Mutations in a minibinder directed at an Ilyobacter methyltransferase

A phenylalanine, projecting from a helix near the start of the target chain, was the most distinctive residue of the site. The target was a SAM-dependent methyltransferase from Ilyobacter, possibly a single domain of it, and the binder was a helical protein of 92 residues.

Target sequence: MTEKEILEKTVAFLEELGKKAGNMMPGDQRKYLARYSIGSMESLRRFWKYKKKQLDDIKGGQCGRFGPKRKSSS

Starting binder: MSKEEDLIILLVLLILILELMKEINPKKKKEIKEDIKRAKKIRKKVIKNKDKMSKKTIKRMIKIHGKYMEAIQNGEATFKDLLDELEKEINN

Modelled complex:
């Protein structure tokens, strides 16, 4: 697996984890998240945001750089 | 998602937690850096051998990870204890 593939799967995993945990009662939620090294929904959101940014930077976050496009090298 | 990929993701999250702890706990920086190094080595082994590792070994490592992370959260174990157990399983 490449570093990009690992990041892609990590972001997708965190998103799915957030959906599943968000539907749980607080006690069950804490126990569930602990299995994945996550202490809270807040920590989950921070992990997702950090990994999502890394992924966006790799996938061509250069296209989302500031300013209008003038010329792109193809 | 395969069990091998689940384990790799769990190791990615473990490394992330340790890197964040290193930033906020400078007194334990050397200890945490060693834990990070060990975790990255385990992850590299899993990535390299994912098609050759037995599913039984993968499942046991996932179970060890979950058990020890819960114990660490409760103050009953350390990250060193978790890494010791994961290394034992992958080196069998």
């Amino acid at each position: 697996m490449t570093e990009k593939e690992i990041l892609e799967k990590t972001v997708a995993f965190l998103e799915e984890l957030g959906k599943k945990a968000g539907n749980m009662m607080p006690g069950d939620q804490r126990k569930y998240l602990a299995r994945y090294s996550i202490g809270s929904m807040e920590s989950l959101r921070r992990f997702w945001k950090y990994k999502k940014k890394q992924l966006d930077d790799i996938k061509g976050g250069q296209c989302g750089r500031f300013g209008p496009k003038r010329k792109s090298s193809s | 998602m395969s069990k091998e990929e689940d384990l790799i993701i769990l190791l990615v999250l473990l490394i992330l937690i340790l890197e964040l702890m290193k930033e906020i706990n400078p007194k334990k920086k050397k200890e945490i850096k060693e834990d990070i190094k060990r975790a990255k080595k385990i992850r590299k082994k899993v990535i390299k051998n994912k098609d050759k590792m037995s599913k039984k070994t993968i499942k046991r490592m996932i179970k060890i990870h979950g058990k020890y992370m819960e114990a660490i959260q409760n103050g009953e174990a350390t990250f060193k204890d978790l890494l010791d157990e994961l290394e034992k399983e992958i080196n069998n």

All structures and binding changes described here were computed, and none was measured in the laboratory.

The phenylalanine, target F13, lay on one helix with target I6, K9, T10 and L14. The site continued through target Y36 and the loop at S37 to a helix bearing R46, F47, Y50 and K51. The binder's first helix ran across this surface, supported by its second and third. All mutations were made in the binder, and each round was compared with the parent, the best design up to that point.

Round 1. L13D replaced a leucine in the binder's first helix that rested against target F13 and L14. With L13D in place, the binder was predicted to hold the target more loosely, and the parent was kept. No reliable bound arrangement emerged. Aspartate is short and charged, and burying it against these hydrophobic side chains would probably cost hydration without providing a compensating partner.

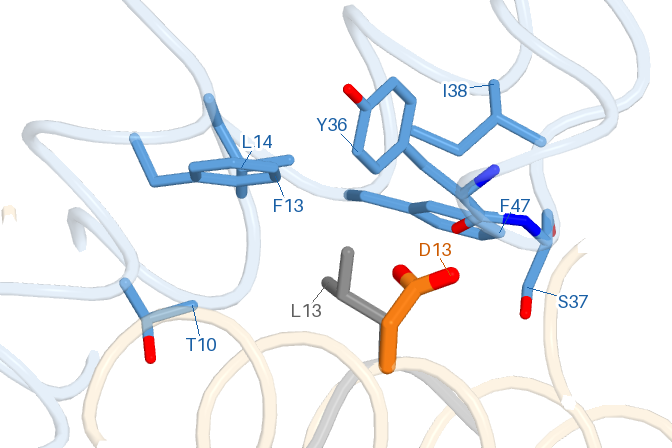
Binder L13D overlaid on the parent's pose near target F13, L14 and F47, with the old side chain gray, the new one orange and target residues blue. These views use one predicted model apiece and draw its polar contacts as dashes; some don't hold up in repeat predictions, and the text doesn't count them.

Round 2. M1W changed the binder's terminal methionine, which grazed target K9, and L16Y changed a first-helix leucine lying against target F47, Y50 and K51. Set against the parent, the variant was a weaker predicted binder and was dropped. Its position on the target was uncertain. Tyrosine may have fitted poorly into the leucine's space, although the tryptophan could also have contributed.

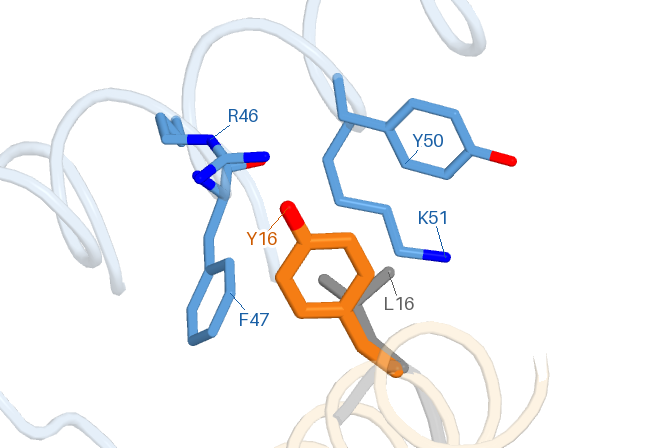
Binder L16Y overlaid on the parent's pose beside target F47, Y50 and K51.

Round 3. V12K and L13M altered first-helix neighbours, the valine touching target K51 and the leucine target F13 and L14. Modelling suggested that the pair hindered recognition of the target, so the parent stood. The variant could not be placed with confidence. A lysine beside target K51 might be repelled, and flexible methionine might pack less firmly than leucine, but these effects were not separated.

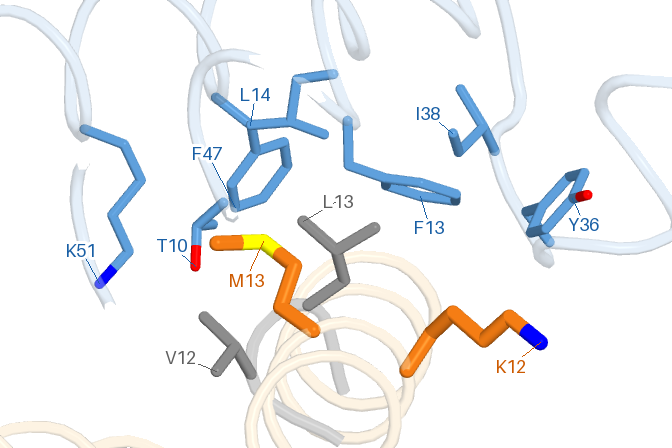
Binder V12K and L13M near target F13, L14 and K51.

Round 4. I9K replaced a first-helix isoleucine spanning target K9, T10 and F13, while L13I rearranged the branching of the side chain against target F13 and L14. The variant plausibly bound worse, according to the prediction, and was discarded. No dependable complex was obtained. The lysine was the likelier cause, since it brought positive charge to a nonpolar contact beside target K9, whereas L13I preserved size and hydrophobicity.

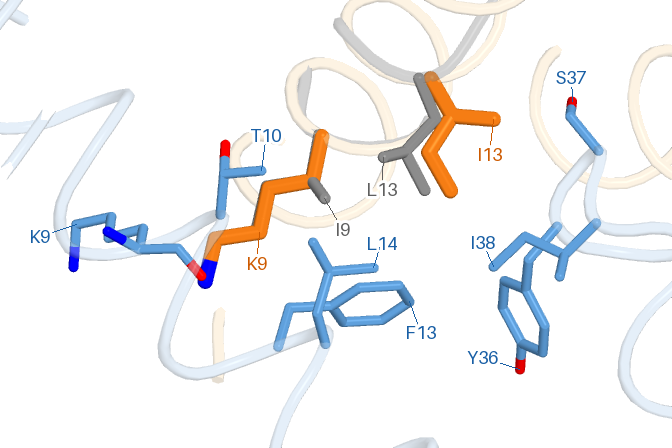
Binder I9K and L13I overlaid on the parent's pose near target K9, T10, F13 and L14.

Round 5. L10D and V12A shortened two first-helix residues that touched target Y36 and K51, respectively. With both in place, the binder was expected to attach more loosely, and neither was retained. The binding geometry was unresolved. A carboxylate beside the ring of target Y36 may have been unfavourable, but the alanine's share was unknown.

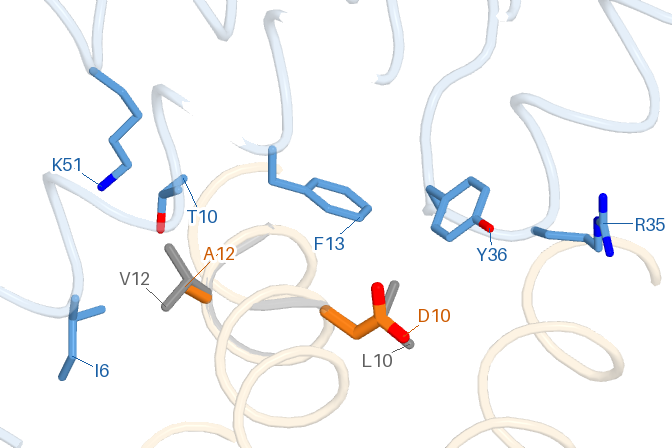
Binder L10D and V12A overlaid on the parent's pose near target Y36 and K51.

Round 6. I17D replaced a first-helix isoleucine that met target S37 and F47, and I36L changed a second-helix residue with no consistent target contact. Relative to the parent, the variant was a stronger predicted binder, and it became the new parent. Binder D17 kept both contacts, binder L36 remained off the interface, and binder M1 settled against target K9. A polar residue may suit the edge of the serine-bearing loop, but the contacts did not explain the gain or assign it to either mutation.

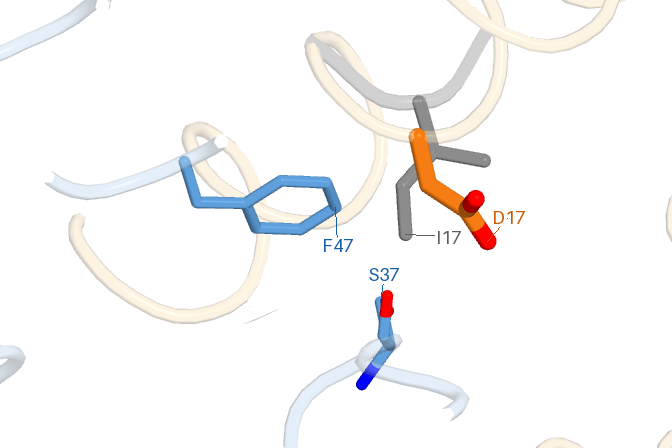
Binder I17D beside target S37 and F47.

Round 7. I9H changed the isoleucine then touching target K9 and F13, and M69I changed a third-helix methionine against target S37. The calculations suggested that recognition was severely hindered, and the parent was retained. No convincing bound structure was found. Histidine's flat, polar ring may have been a poor substitute for an aliphatic contact, and the shorter isoleucine may have fallen short of the target loop.

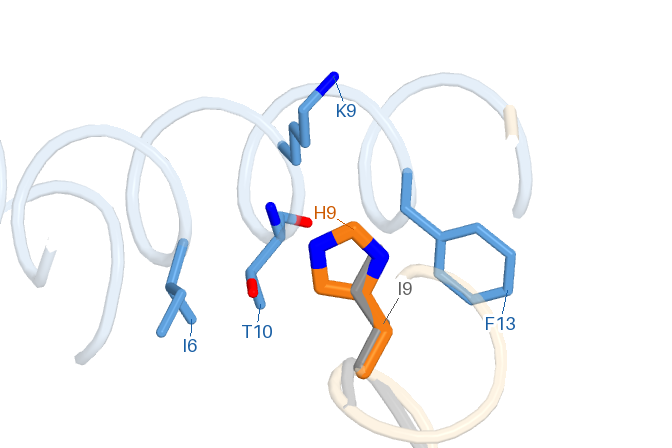
Binder I9H overlaid on the parent's pose near target K9, T10 and F13.

Round 8. D17N removed the charge from the residue against target S37 and F47, and E70A truncated a third-helix glutamate touching target R35. The variant was predicted to bind about as well as the parent, which stayed in place. Binder N17 kept both contacts and added a hydrogen bond to the backbone of target S37, while binder A70 only brushed target A34. Either neither acidic group was essential, or a gain at one position offset a loss at the other.

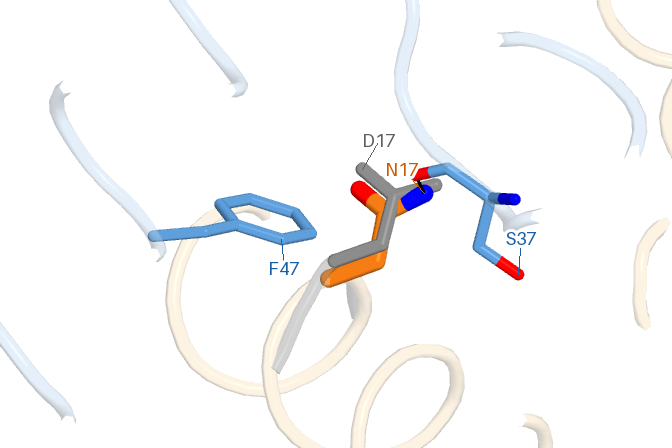
Binder D17N beside target S37 and F47.

Round 9. L13R replaced the leucine then contacting target F13, L14 and Y36, and L14I changed its first-helix neighbour, which skimmed target S37. With these mutations, predicted binding was far looser, and the variant was rejected. It lacked a trustworthy placement. Arginine is long and charged, and probably conflicted with the hydrophobic surroundings, consistent with the effect of aspartate there, although L14I was not tested separately.

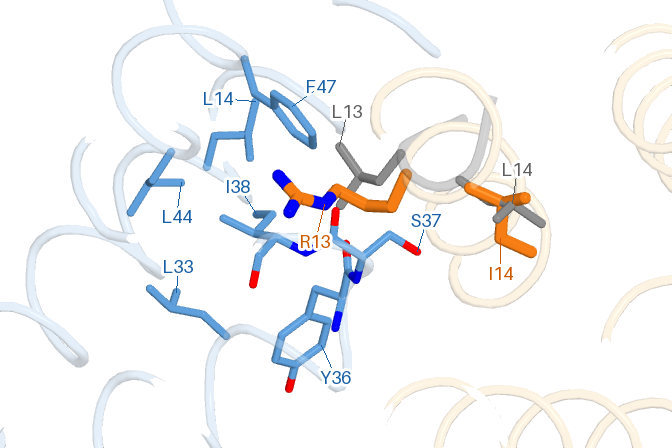
Binder L13R and L14I overlaid on the parent's pose near target L14, Y36, S37 and F47.

Round 10. E5T replaced a first-helix glutamate that touched target M1 and formed a salt bridge with target K9, while V12T changed a valine only lightly touching target I6, T10 and K51. The variant was a stronger computed binder than the parent and succeeded it. Binder T5 kept the contact with target M1, and binder T12 remained marginal. Both the salt bridge and binder M1's contact with target K9 were lost, but binder R43, in the second helix, now paired with target E3 and lay against target I6. A small shift in seating may have exchanged one ion pair for a more useful one.

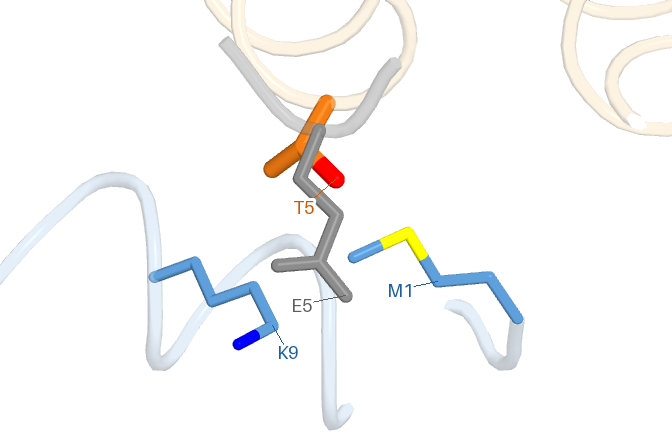
Binder E5T beside target M1 and K9.

Round 11. L13F, made alone, introduced an aromatic ring where leucine met target F13 and L14. Modelling indicated that it greatly hindered recognition, and the parent was kept. No well-defined complex was predicted. Because phenylalanine is also hydrophobic, the result pointed to a limit on size or shape at this position.

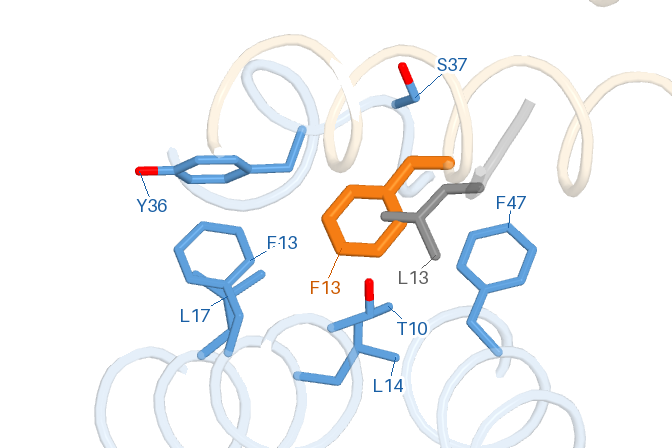
Binder L13F among target F13, L14, Y36 and F47.

Round 12. L10Y, at the leucine against target Y36, was combined with L13F, at the leucine against target F13 and L14. By prediction, the variant bound far worse, and it was set aside. Its placement was again doubtful. L13F alone could account for this, so the round showed only that tyrosine did not rescue it.

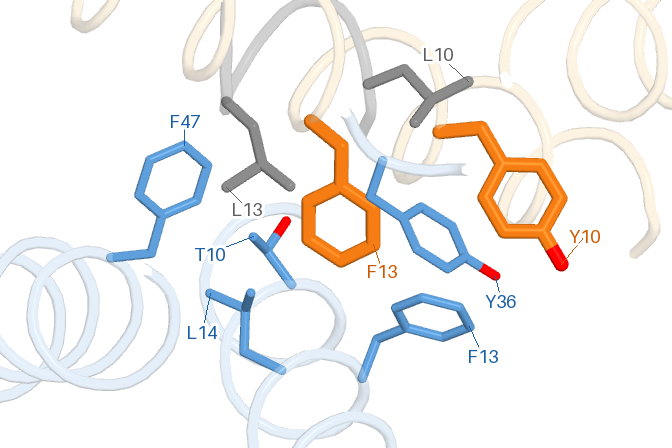
Binder L10Y and L13F near target F13, L14 and Y36.

Round 13. T5E and D17I restored two starting residues, replacing the threonine against target M1 and the aspartate then touching target F47. With both restored, the binder was predicted to bind more loosely, so the parent remained. Binder E5 nevertheless recovered its salt bridge with target K9, and binder I17 touched target S37 and F47. Additional contacts thus did not guarantee a better prediction. At least one of T5 and D17 apparently benefited the binder, for reasons the contacts left unclear.

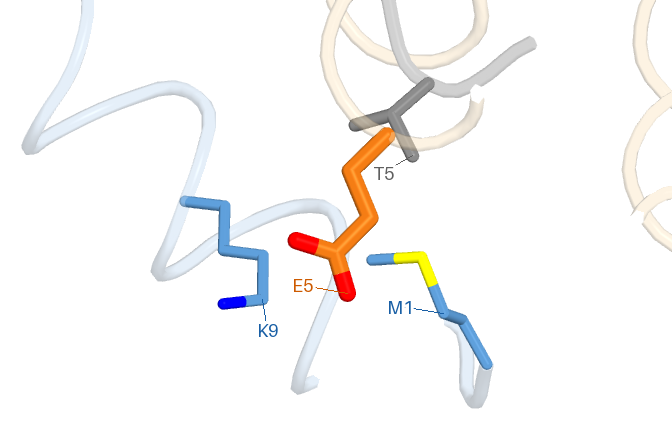
Binder T5E beside target M1 and K9.

Round 14. I9L changed the isoleucine on target K9, T10 and F13, and L16H changed the leucine on target F47, Y50 and K51. Compared with the parent, the variant was a much weaker predicted binder and was not pursued. No secure binding mode was found. Histidine, like tyrosine earlier, may have suited position 16 poorly, but a need for isoleucine's particular shape at position 9 could not be excluded.

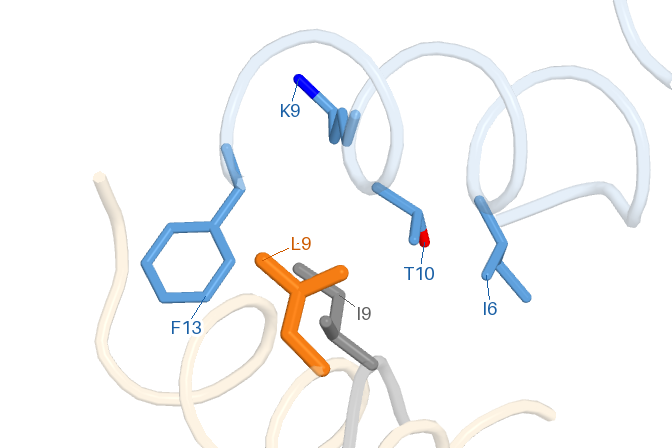
Binder I9L near target K9, T10 and F13.

Round 15. K3R and D6L changed two residues early in the first helix, neither in regular contact with the target. The calculations suggested enhanced recognition, and both mutations were carried forward. Binder R3 still made no steady contact, but binder L6 and M1 now lay against target F13, and binder K50 reached target M1. Covering more of the phenylalanine with nonpolar side chains was the likeliest explanation, although D6L was not isolated.

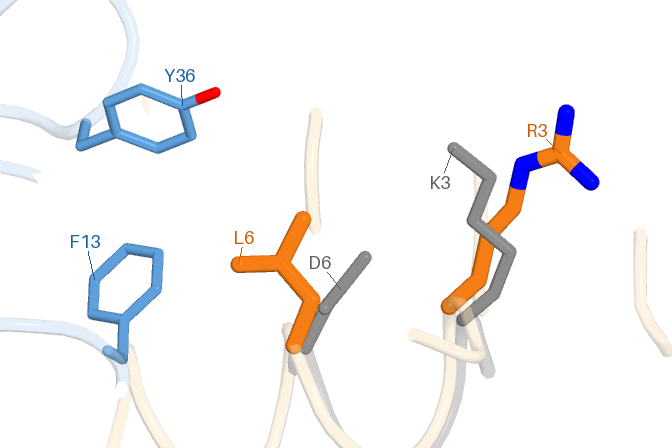
Binder D6L and K3R, shown with target F13 and Y36.

Round 16. L13I changed the leucine then against target L14 and F47, and L20F enlarged a first-helix leucine touching target R46, F47 and Y50. The variant plausibly bound better, as modelled, and became the parent. Binder I13 kept its predecessor's contacts and added target F13, binder F20 kept the same partners, and binder H65 met target Y36. The new ring may have offered a broader face to the target's aromatic residues. Credit could not be divided, but isoleucine was evidently acceptable at position 13 here, which strengthened the suspicion of I9K in round 4.

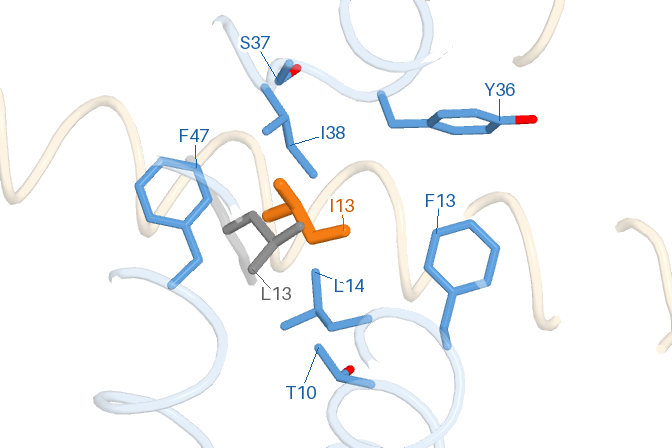
Binder L13I among target F13, L14, I38 and F47.

Round 17. L10A, made alone, trimmed the leucine against target Y36 to a methyl group. With L10A in place, the binder was predicted to bind more tightly, and the mutation was retained. Binder A10 scarcely reached target Y36, and binder H65 lost its contact with that residue. However, binder L14 gained a contact with target S37, binder M69 with target R35 and binder Q73 with target R30. Removing bulk may have let the first and third helices settle closer, an opportunity that charged aspartate or large tyrosine would not have offered in the same way.

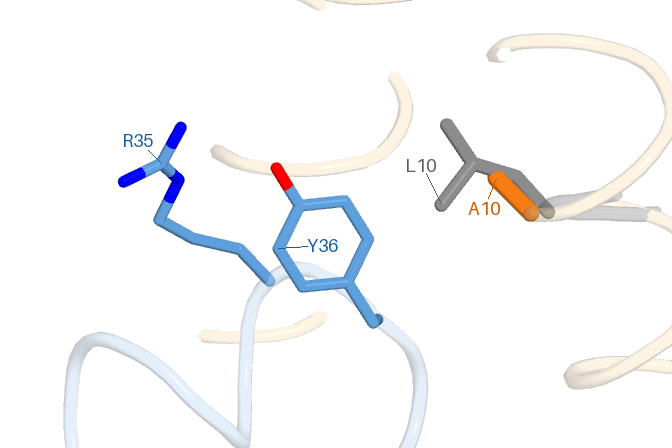
Binder L10A beside target R35 and Y36.

The design from round 17 was the best overall. It carried K3R, E5T, D6L, L10A, V12T, L13I, I17D, L20F and I36L, had a confidently modelled interface, and was predicted to bind far better than the starting design.

Final binder: MSRETLLIIALTILILDLEFMKEINPKKKKEIKEDLKRAKKIRKKVIKNKDKMSKKTIKRMIKIHGKYMEAIQNGEATFKDLLDELEKEINN

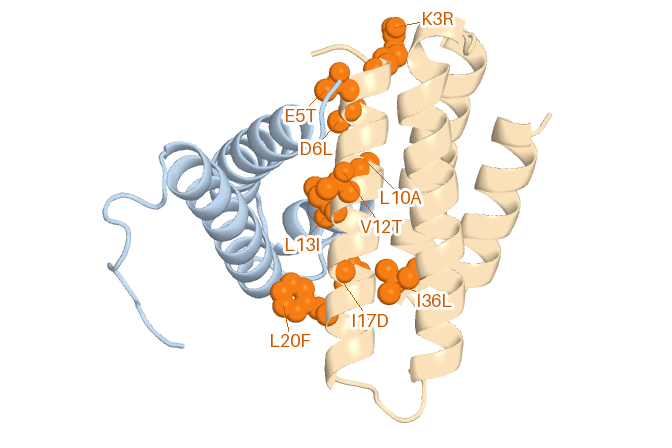
The final complex, with the target pale blue, the binder pale orange and side chains that differ from the start as orange spheres.

Overall, the predictions favoured a nonpolar face on the binder's first helix, covering target F13 and F47. Binder M1, L6 and I9 gathered around target F13, and binder I13 bridged target F13, L14, I38 and F47. Position 13 favoured a medium, branched aliphatic side chain, with aspartate and phenylalanine each unfavourable alone. Binder L16 and F20 covered target F47 and Y50. Isoleucine at position 9 and leucine at position 16 appeared best preserved, although their replacements were tested only alongside other mutations.

Around this core, the predictions favoured alanine at position 10 and accepted small polar residues at positions 5, 12 and 17. On one flank, binder R43 paired with target E3 and joined binder I8 and I47 on target I6. On the other, binder M69 lay against target R35 and S37, while binder H65 hydrogen-bonded to target S37, and binder Q73 and N74 to target R30. The changes to avoid, on this computed evidence, were charges or rings at positions 9 and 13, polar rings at position 16, and bulk or negative charge beside target Y36.